The target was an alphaproteobacterial quinoprotein dehydrogenase-associated SoxYZ-like carrier, possibly one domain of it. Its site combined a partly hydrophobic helix with nearby strands and loops.

Target sequence: MAPGGTASWPQCHGRLPATGMGVKPMMFRRPLLALGAATALSSALPALAQEEPRRAERWADLRGLIFGDRLVEEVAEATLAITAPPRALDAGAVPVSIAAGPDLAPSVRRLSLVIDENPSPLAAVFLAGPGGLRQVGTRVRIDAYTFLHAVAETADGRLLMTRRFIKASGGCSAPMGSDLRAARERMGRARLSLPEGPPVAGRPVPVEVALSHPNTSGLQIDQLTRLSIPAEFVRQLRVTYAGVPVLEVESDISIAENPTFGFLLSGEPGGELVLEAEDNRDRRFTQRWTLQPAG

Starting 74-residue minibinder: MKTLIERYHERLAEFARKHAPLLRRVAAEDMGYSEEEIDAVFSSDDATLVRVFVNGLLAGSRSGDELRAFLRDR

The two are predicted to dock like this:
Amino acid sequence: MAPGGTASWPQCHGRLPATGMGVKPMMFRRPLLALGAATALSSALPALAQEEPRRAERWADLRGLIFGDRLVEEVAEATLAITAPPRALDAGAVPVSIAAGPDLAPSVRRLSLVIDENPSPLAAVFLAGPGGLRQVGTRVRIDAYTFLHAVAETADGRLLMTRRFIKASGGCSAPMGSDLRAARERMGRARLSLPEGPPVAGRPVPVEVALSHPNTSGLQIDQLTRLSIPAEFVRQLRVTYAGVPVLEVESDISIAENPTFGFLLSGEPGGELVLEAEDNRDRRFTQRWTLQPAG
Amino acid sequence: MKTLIERYHERLAEFARKHAPLLRRVAAEDMGYSEEEIDAVFSSDDATLVRVFVNGLLAGSRSGDELRAFLRDR
């Protein structure tokens, strides 16, 4: 029995200003099997048995769309690992990190983060600087119970994969942490966290950069006006230190509000760290910090 | 040179254009969208909207095996 459509659509994108504040929200439908598993608890065994093959098919489709015919090899946690909570406290801002083991890290050229059941599953692609990539961290929206897949591309062209399951719901439609006008007034402010101070030769240090940006998913409702909030998101962010590339991030709507990225920084103290970012509206943001030596 | 995310998005858009009749049938019959909703998506120039819609159909339809077969045949 097919339910009738709701009167809340269609979305009139081509006839309204780019802000999108004058349109009714589009209600994206979730597959019945995912919802049925939650509603059929007393007789869930047959429905749960369907979830494992469906999740495998989901990943197979995504793997093909993202990586084509290339072989993707699953590896042990010691080689490549995802850290994430098993259940989200806040599905709109879930901390996730990816770490490569010491034998893999120098050869990593790219790390992809895939959130299989999200409305836009390829959440981010992290591009390494010349020394490879040991770890990255961010905060993501997670819309349904899902595997996370991390895929490392090595200098010799291999694709190595790991996965981790997480329970979360509704993260891509979660309300903004602040109202949209206030978030836009803060847009472009950048923050740097350097809890162990600047790097010295042979001692990489953790760094976190954050950019104030609404990073709206296009699936959120303005709590005041009850109208849809159009997607506005950082699509690219680059970090250089002392003129040397450190990290580049390609990202989309699955990254949480105020995009935040953690990584390791190598080099000498006293260099300039430069953050450059661009959103899907061609806004550009730049911030610089000189990492003064301690003492 | 196109980024990995851009290439992935282009593959979804190409799939959507190439297989629009099938995707419309899946949207209506498996997912319960109205013809008005389906027409709005397929006439939209909002690439994020189209991408999210197509991804949802790939993830969730009872006709998923048929749709995935066309996806893999390219």
């Amino acid at each position: 029995m097919a339910p009738g459509g709701t009167a809340s659509w269609p979305q009139c994108h081509g006839r309204l200003p780019a802000t999108g504040m004058g349109v009714k929200p589009m209600m994206f439908r979730r597959p019945l099997l995912a919802l049925g598993a939650a509603t059929a608890l007393s007789s869930a065994l047959p429905a749960l048995a369907q979830e494992e093959p469906r999740r495998a098919e989901r990943w197979a489709d995504l793997r093909g769309l993202i990586f084509g015919d290339r072989l993707v090899e699953e590896v042990a946690e010691a080689t490549l690992a995802i850290t994430a909570p098993p259940r989200a406290l806040d599905a709109g801002a879930v901390p996730v990190s990816i770490a490569a083991g010491p034998d893999l890290a120098p050869s990593v050229r790219r790390l992809s983060l895939v959130i299989d059941e999200n409305p836009s599953p390829l959440a981010a692609v992290f591009l390494a600087g010349p020394g490879g990539l040991r770890q990255v961290g961010t905060r993501v929206r997670i819309d349904a119970y899902t595997f996370l897949h991390a895929v490392a591309e090595t200098a010799d062209g291999r694709l190595l994969m790991t996965r981790r399951f997480i329970k979360a719901s509704g993260g891509c439609s979660a309300p903004m942490g602040s109202d949209l006008r206030a978030a836009r007034e803060r847009m472009g402010r950048a923050r740097l966290s350097l809890p162990e101070g600047p790097p010295v030769a042979g001692r990489p240090v953790p760094v976190e950069v954050a950019l104030s940006h609404p990073n709206t998913s296009g699936l959120q409702i303005d709590q005041l006006t009850r109208l849809s909030i159009p997607a506005e998101f950082v699509r690219q962010l680059r970090v250089t230190y002392a003129g040397v590339p450190v990290l580049e991030v390609e990202s989309d709507i699955s990254i949480a509000e105020n995009p935040t990225f953690g990584f390791l920084l190598s080099g000498e103290p006293g260099g300039e760290l430069v953050l450059e970012a661009e959103d899907n509206r061609d806004r550009r943001f730049t911030q610089r910090w000189t990492l003064q030596p301690a003492g | 040179m196109k980024t990995l995310i851009e290439r992935y998005h282009e593959r979804l858009a190409e799939f959507a254009r190439k297989h629009a009749p099938l995707l419309r049938r899946v949207a209506a019959e498996d997912m319960g969208y109205s013809e008005e909703e389906i027409d709005a998506v397929f006439s939209s120039d909002d690439a994020t909207l189209v991408r999210v819609f197509v991804n949802g159909l790939l993830a969730g339809s009872r006709s998923g095996d048929e749709l995935r077969a066309f996806l893999r045949d390219r």

All structures were modeled and all binding outcomes predicted from them, not measured. Initially, binder helix 1 lay against target Leu65, Ile66, Leu122 and Val125, helix 3 against target Pro119 and Pro121, and helix 4 beside target Asp61. Each variant changed the binder and was compared with the current lead, at first the starting design.

The changes p.Ile5Arg/p.Asn55Met/p.Gly56Gln/p.Gly60Tyr produced tighter predicted binding. In helix 1, Ile5 had rested on target Leu122 and Val125, whereas the longer Arg5 hydrogen-bonded to target Gln236 and the backbone of Arg235 and Ser251. Met55 gave up asparagine's hydrogen bonds but still touched target Pro121, while Gln56 and Tyr60 packed against target Phe28 and Pro31, respectively. Credit could not be divided, and all four changes entered the current lead.

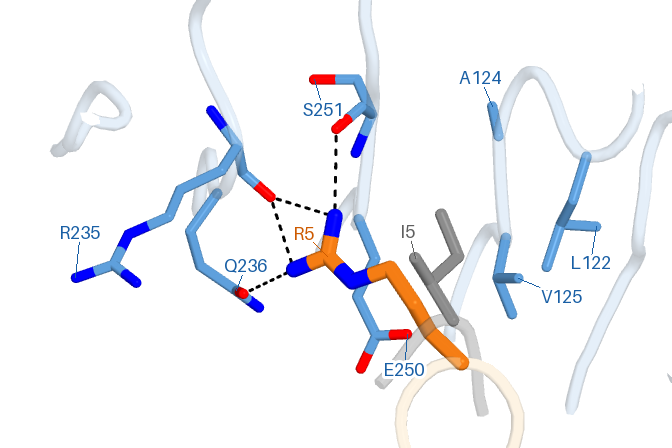
Binder p.Ile5Arg near target Arg235, Gln236 and Ser251, with the old side chain gray, the new orange and target residues blue. Here and below, any dashes link polar atoms that lie close in one sampled model; the text follows the consensus of the predictions, so the two can differ.

For p.Arg5Ile/p.Met55Ser/p.Gln56Gly/p.Tyr60Arg, binding was expected to be weaker than the current lead's. Ile5 traded hydrogen bonds for hydrophobic packing, and Gly56 lost target Phe28. New salt bridges from Arg60 to target Glu117 and Asp143, and a Ser55 hydrogen bond to the target Pro119 backbone, apparently did not compensate.

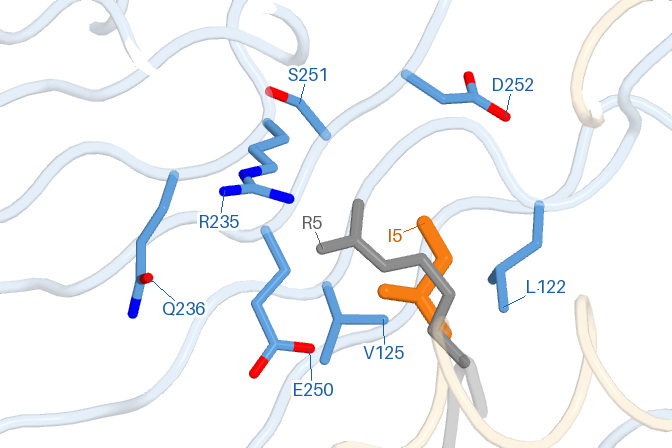
Binder p.Arg5Ile near target Leu122, Val125 and Glu250.

Grafting p.Leu4Glu/p.Arg5Ile/p.Met55Glu/p.Tyr60Arg onto the current lead greatly loosened its predicted grip. The binder adopted a different pose, without Arg5's hydrogen bonds or Leu4's packing against target Ile66, Phe67 and Val125. A carboxylate plausibly suited that nonpolar patch poorly, although Glu55 did pair with target Arg58.

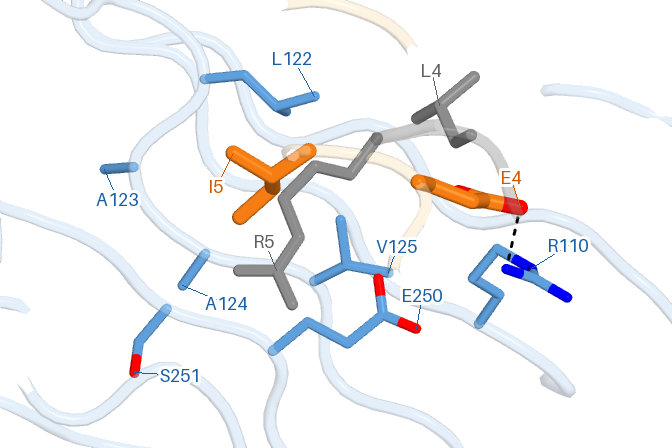
Binder p.Leu4Glu/p.Arg5Ile near target Arg110, Val125 and Glu250.

The changes p.Leu12Gln/p.Ile38Gln/p.Leu58Phe/p.Arg68Met produced much weaker predicted binding. Binder Leu12 had touched target Leu65, and binder Leu58 target Asp61. The variant could not be placed reliably, so its contacts were unknown; replacing hydrophobic residues with glutamine may have disturbed the interface or the fold.

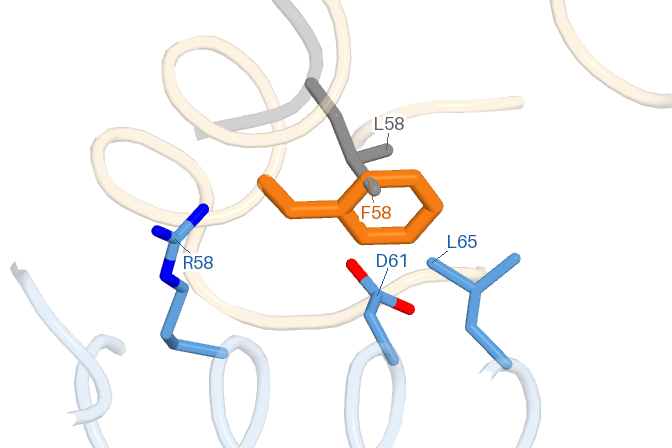
Binder p.Leu58Phe, laid onto the earlier design's pose, near target Arg58, Asp61 and Leu65.

For p.Arg5Gln, binding was expected to be far weaker than the current lead's. Gln5 touched target Leu122 and Glu250 but reproduced none of arginine's hydrogen bonds. Polarity alone seemed insufficient, suggesting that reach and positive charge mattered beside the acidic Glu250.

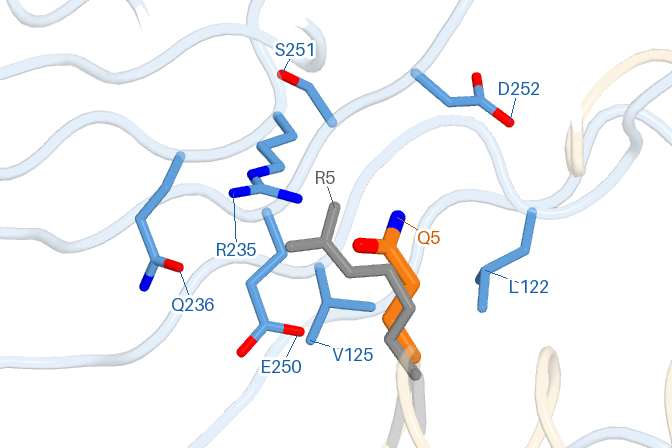
Binder p.Arg5Gln near target Leu122, Arg235 and Glu250.

Introducing p.Tyr8Glu greatly loosened the modeled grip. The helix 1 tyrosine had covered target Leu65, Ile66 and Leu122. Glutamate lost Leu65, and binder Arg5 shifted away from target Arg235 and Gln236. This hydrophobic surface probably favored a broad ring over a charge.

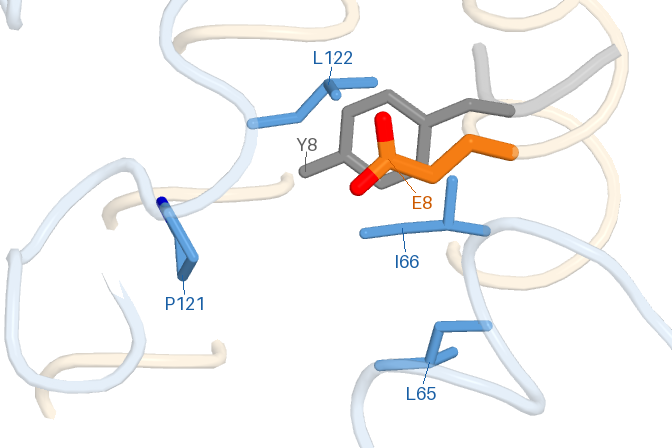
Binder p.Tyr8Glu near target Leu65, Ile66 and Leu122.

The changes p.Arg5Glu/p.Arg11Glu/p.Leu49Gln/p.Tyr60Phe produced much weaker predicted binding. No dependable pose emerged. Both arginines had hydrogen-bonded to target backbone, Arg11 at Leu65 and Ile66. Glutamate side chains cannot donate such bonds, a plausible but unisolated cause.

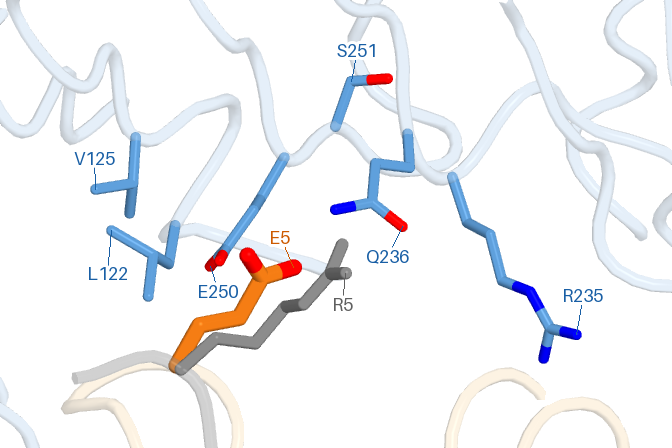
Binder p.Arg5Glu near target Arg235, Glu250 and Ser251.

For p.Arg5Ile/p.Thr48Phe/p.Gln56Gly/p.Leu58Ser, binding was expected to fall far below the current lead's. Phe48 in helix 3 extended threonine's contact with target Ile253 to Ser217 and Ala231. However, Arg5's hydrogen bonds disappeared, and Gly56 and Ser58 no longer held target Phe28 and Asp61, losses that presumably outweighed the gain.

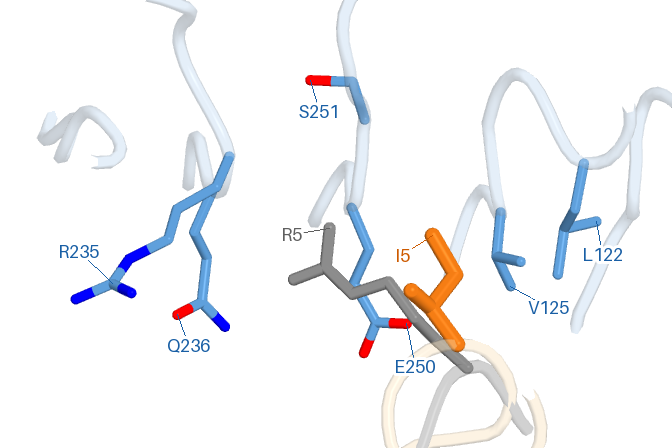
Binder p.Arg5Ile near target Leu122, Val125 and Ser251.

Grafting p.Tyr33Phe onto the current lead left its predicted grip essentially unchanged. This loop residue lost its hydrogen bond to the target Met27 backbone and moved from target Met27 and Phe28 to Met21. The hydroxyl appeared dispensable, but the change was not retained.

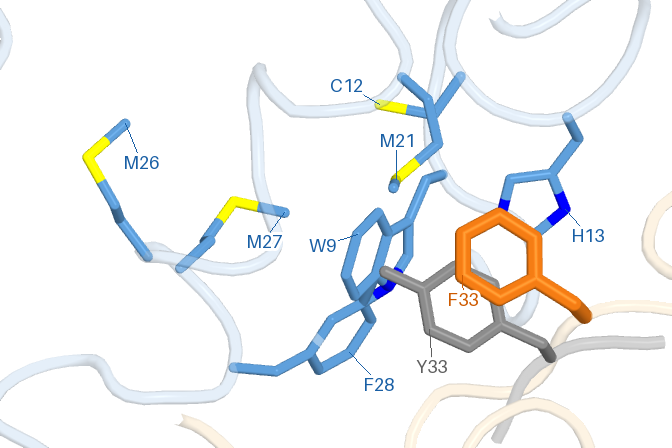
Binder p.Tyr33Phe near target Met21, Met27 and Phe28.

The change p.Val52Ala produced tighter predicted binding. The smaller helix 3 residue kept target Pro119 but released Phe28. As the pose shifted, binder helix 4 gained packing, with Leu67 on target Asp61 and Leu65, and Leu71 on target Gly64. Reduced bulk may have permitted better seating, despite Arg5 losing its bond to target Gln236. This variant became the current lead.

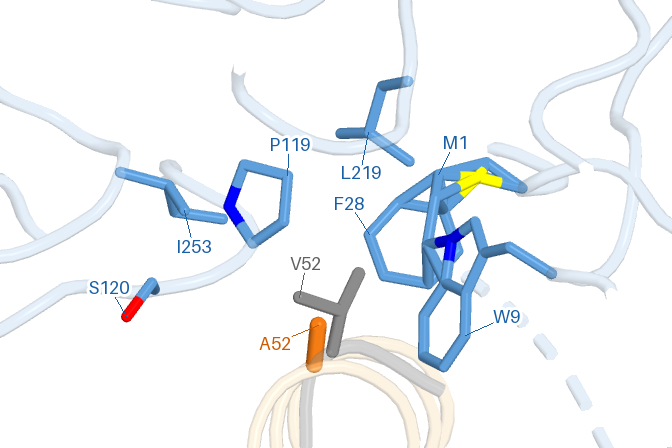
Binder p.Val52Ala near target Phe28, Pro119 and Ile253.

For p.Phe53Leu, binding was expected to be weaker than the current lead's. Neither side chain touched the target consistently, so direct contacts did not explain the result. An indirect effect was possible, since binder Leu67 lost its packing and binder Arg68 its salt bridge to target Asp61.

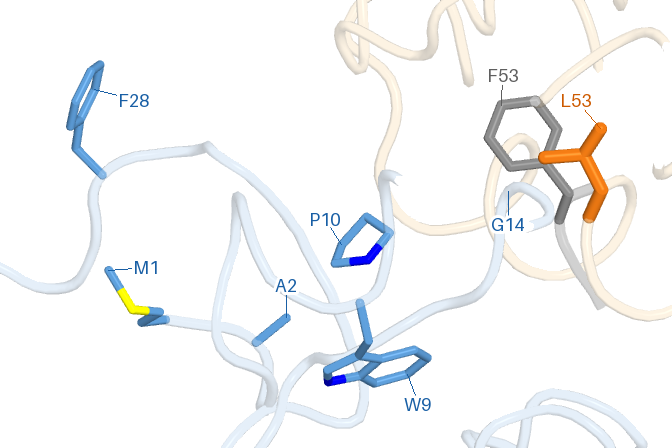
Binder p.Phe53Leu near target Trp9 and Phe28.

Introducing p.Tyr33Phe/p.Ser43Asn/p.Phe53Tyr/p.Tyr60Asp left the modeled grip about the same. Phe33 kept target Met27 but lost Met26, while Tyr53 gained target Trp9 and Phe28. Binder positions 43 and 60 lacked persistent contacts before and after. The changes were either minor or offsetting, and none was retained.

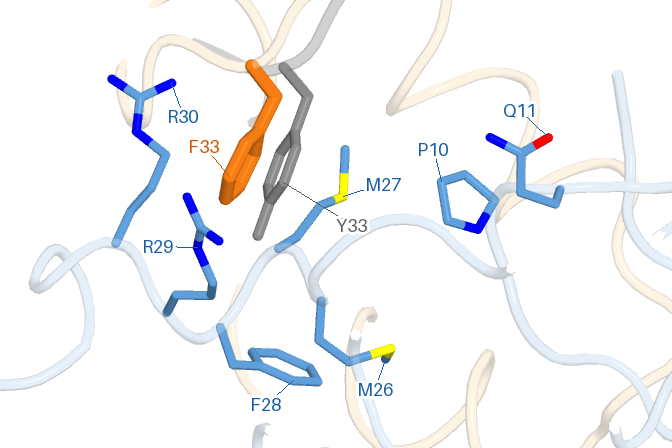
Binder p.Tyr33Phe near target Met26, Met27 and Phe28.

The change p.Arg5Tyr produced weaker predicted binding. In the current lead, Arg5 combined its backbone hydrogen bonds with a salt bridge to target Glu250. Tyrosine instead bonded to the backbone of target Leu122, Ala123 and Ala124, suggesting that hydrogen bonds elsewhere could not replace arginine's arrangement.

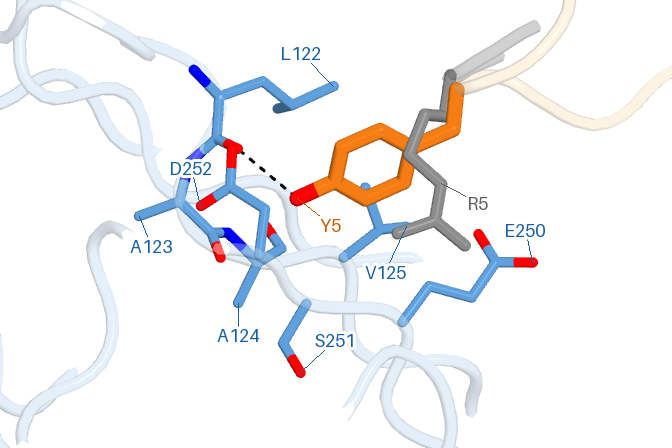
Binder p.Arg5Tyr near target Leu122, Ala123, Ala124 and Glu250.

For p.Arg5Met, binding was expected to be weaker than the current lead's. Methionine packed against target Leu122, Ala124, Glu250 and Ser251 without arginine's polar bonds. A long, flexible side chain seemed inadequate without the guanidinium group.

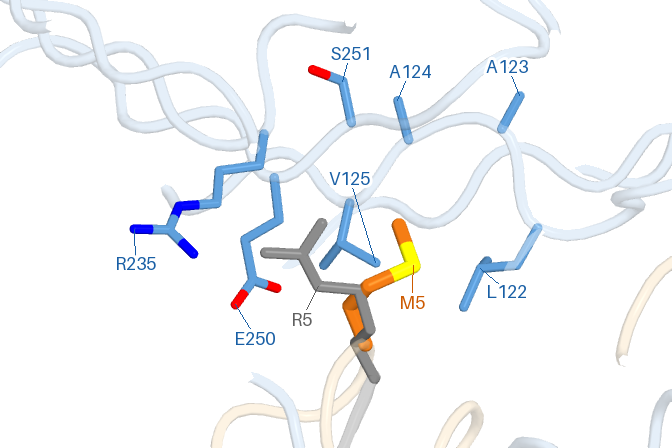
Binder p.Arg5Met near target Leu122, Glu250 and Ser251.

Grafting p.Leu4Ala onto the current lead greatly loosened its predicted grip. Leucine had packed against target Ile66, Phe67 and Arg110, whereas alanine only grazed Ile66. Binder Arg5 and Arg11 also lost hydrogen bonds to target backbone, suggesting that Leu4 helped position helix 1.

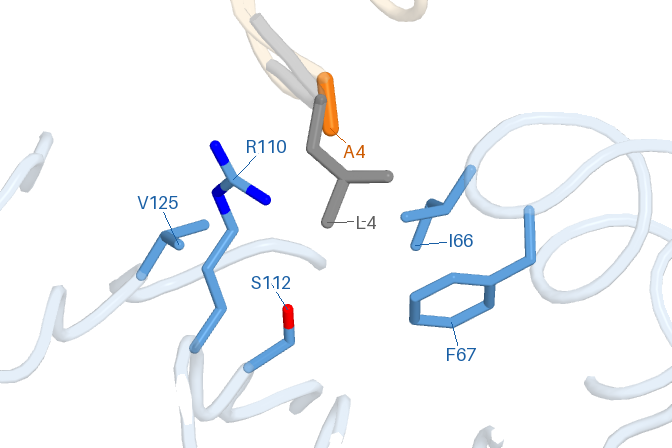
Binder p.Leu4Ala near target Ile66, Phe67 and Arg110.

The changes p.Arg5Gln/p.Leu12Met/p.Gly32Glu/p.Ile38Leu produced much weaker predicted binding. Met12 preserved contact with target Leu65, and binder positions 32 and 38 remained without stable contacts. Gln5 lacked arginine's hydrogen bonds and salt bridge and was the likeliest cause, given its earlier effect alone.

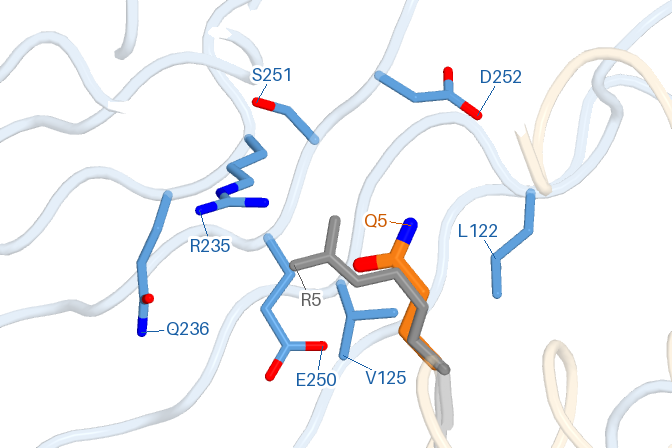
Binder p.Arg5Gln near target Leu122, Glu250 and Ser251.

The best design overall carried p.Ile5Arg/p.Val52Ala/p.Asn55Met/p.Gly56Gln/p.Gly60Tyr. It was predicted to bind far better than the starting design, with a confidently modeled interface.

Final sequence: MKTLRERYHERLAEFARKHAPLLRRVAAEDMGYSEEEIDAVFSSDDATLVRAFVMQLLAYSRSGDELRAFLRDR

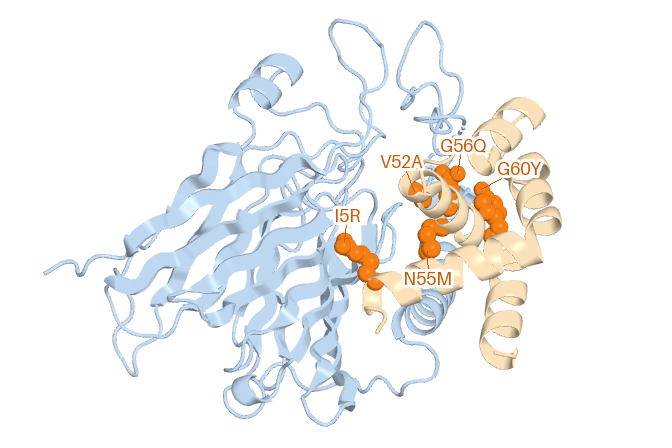
The whole final complex, with the target pale blue, the binder pale orange and side chains differing from the start as orange spheres.

The predictions favored an interface anchored by binder helix 1: leucine at position 4 against target Ile66 and Phe67, tyrosine at 8 across target Leu65, Ile66 and Leu122, and arginine at 5 engaging target Glu250 and the Arg235 and Ser251 backbone. Binder Arg11 and Leu12 added contacts around target Leu65, and Met55 with target Leu62 and Pro121, though none was tested alone. In helix 3, the models preferred alanine to valine at 52, beside target Pro119, and phenylalanine to leucine at 53. Both preferences coincided with helix 4 packing around target Asp61 and Leu65. Binder positions 33 and 60 appeared more tolerant. The predictions disfavored shrinking Leu4, placing acidic residues on the target's hydrophobic patch, and every tested replacement of Arg5.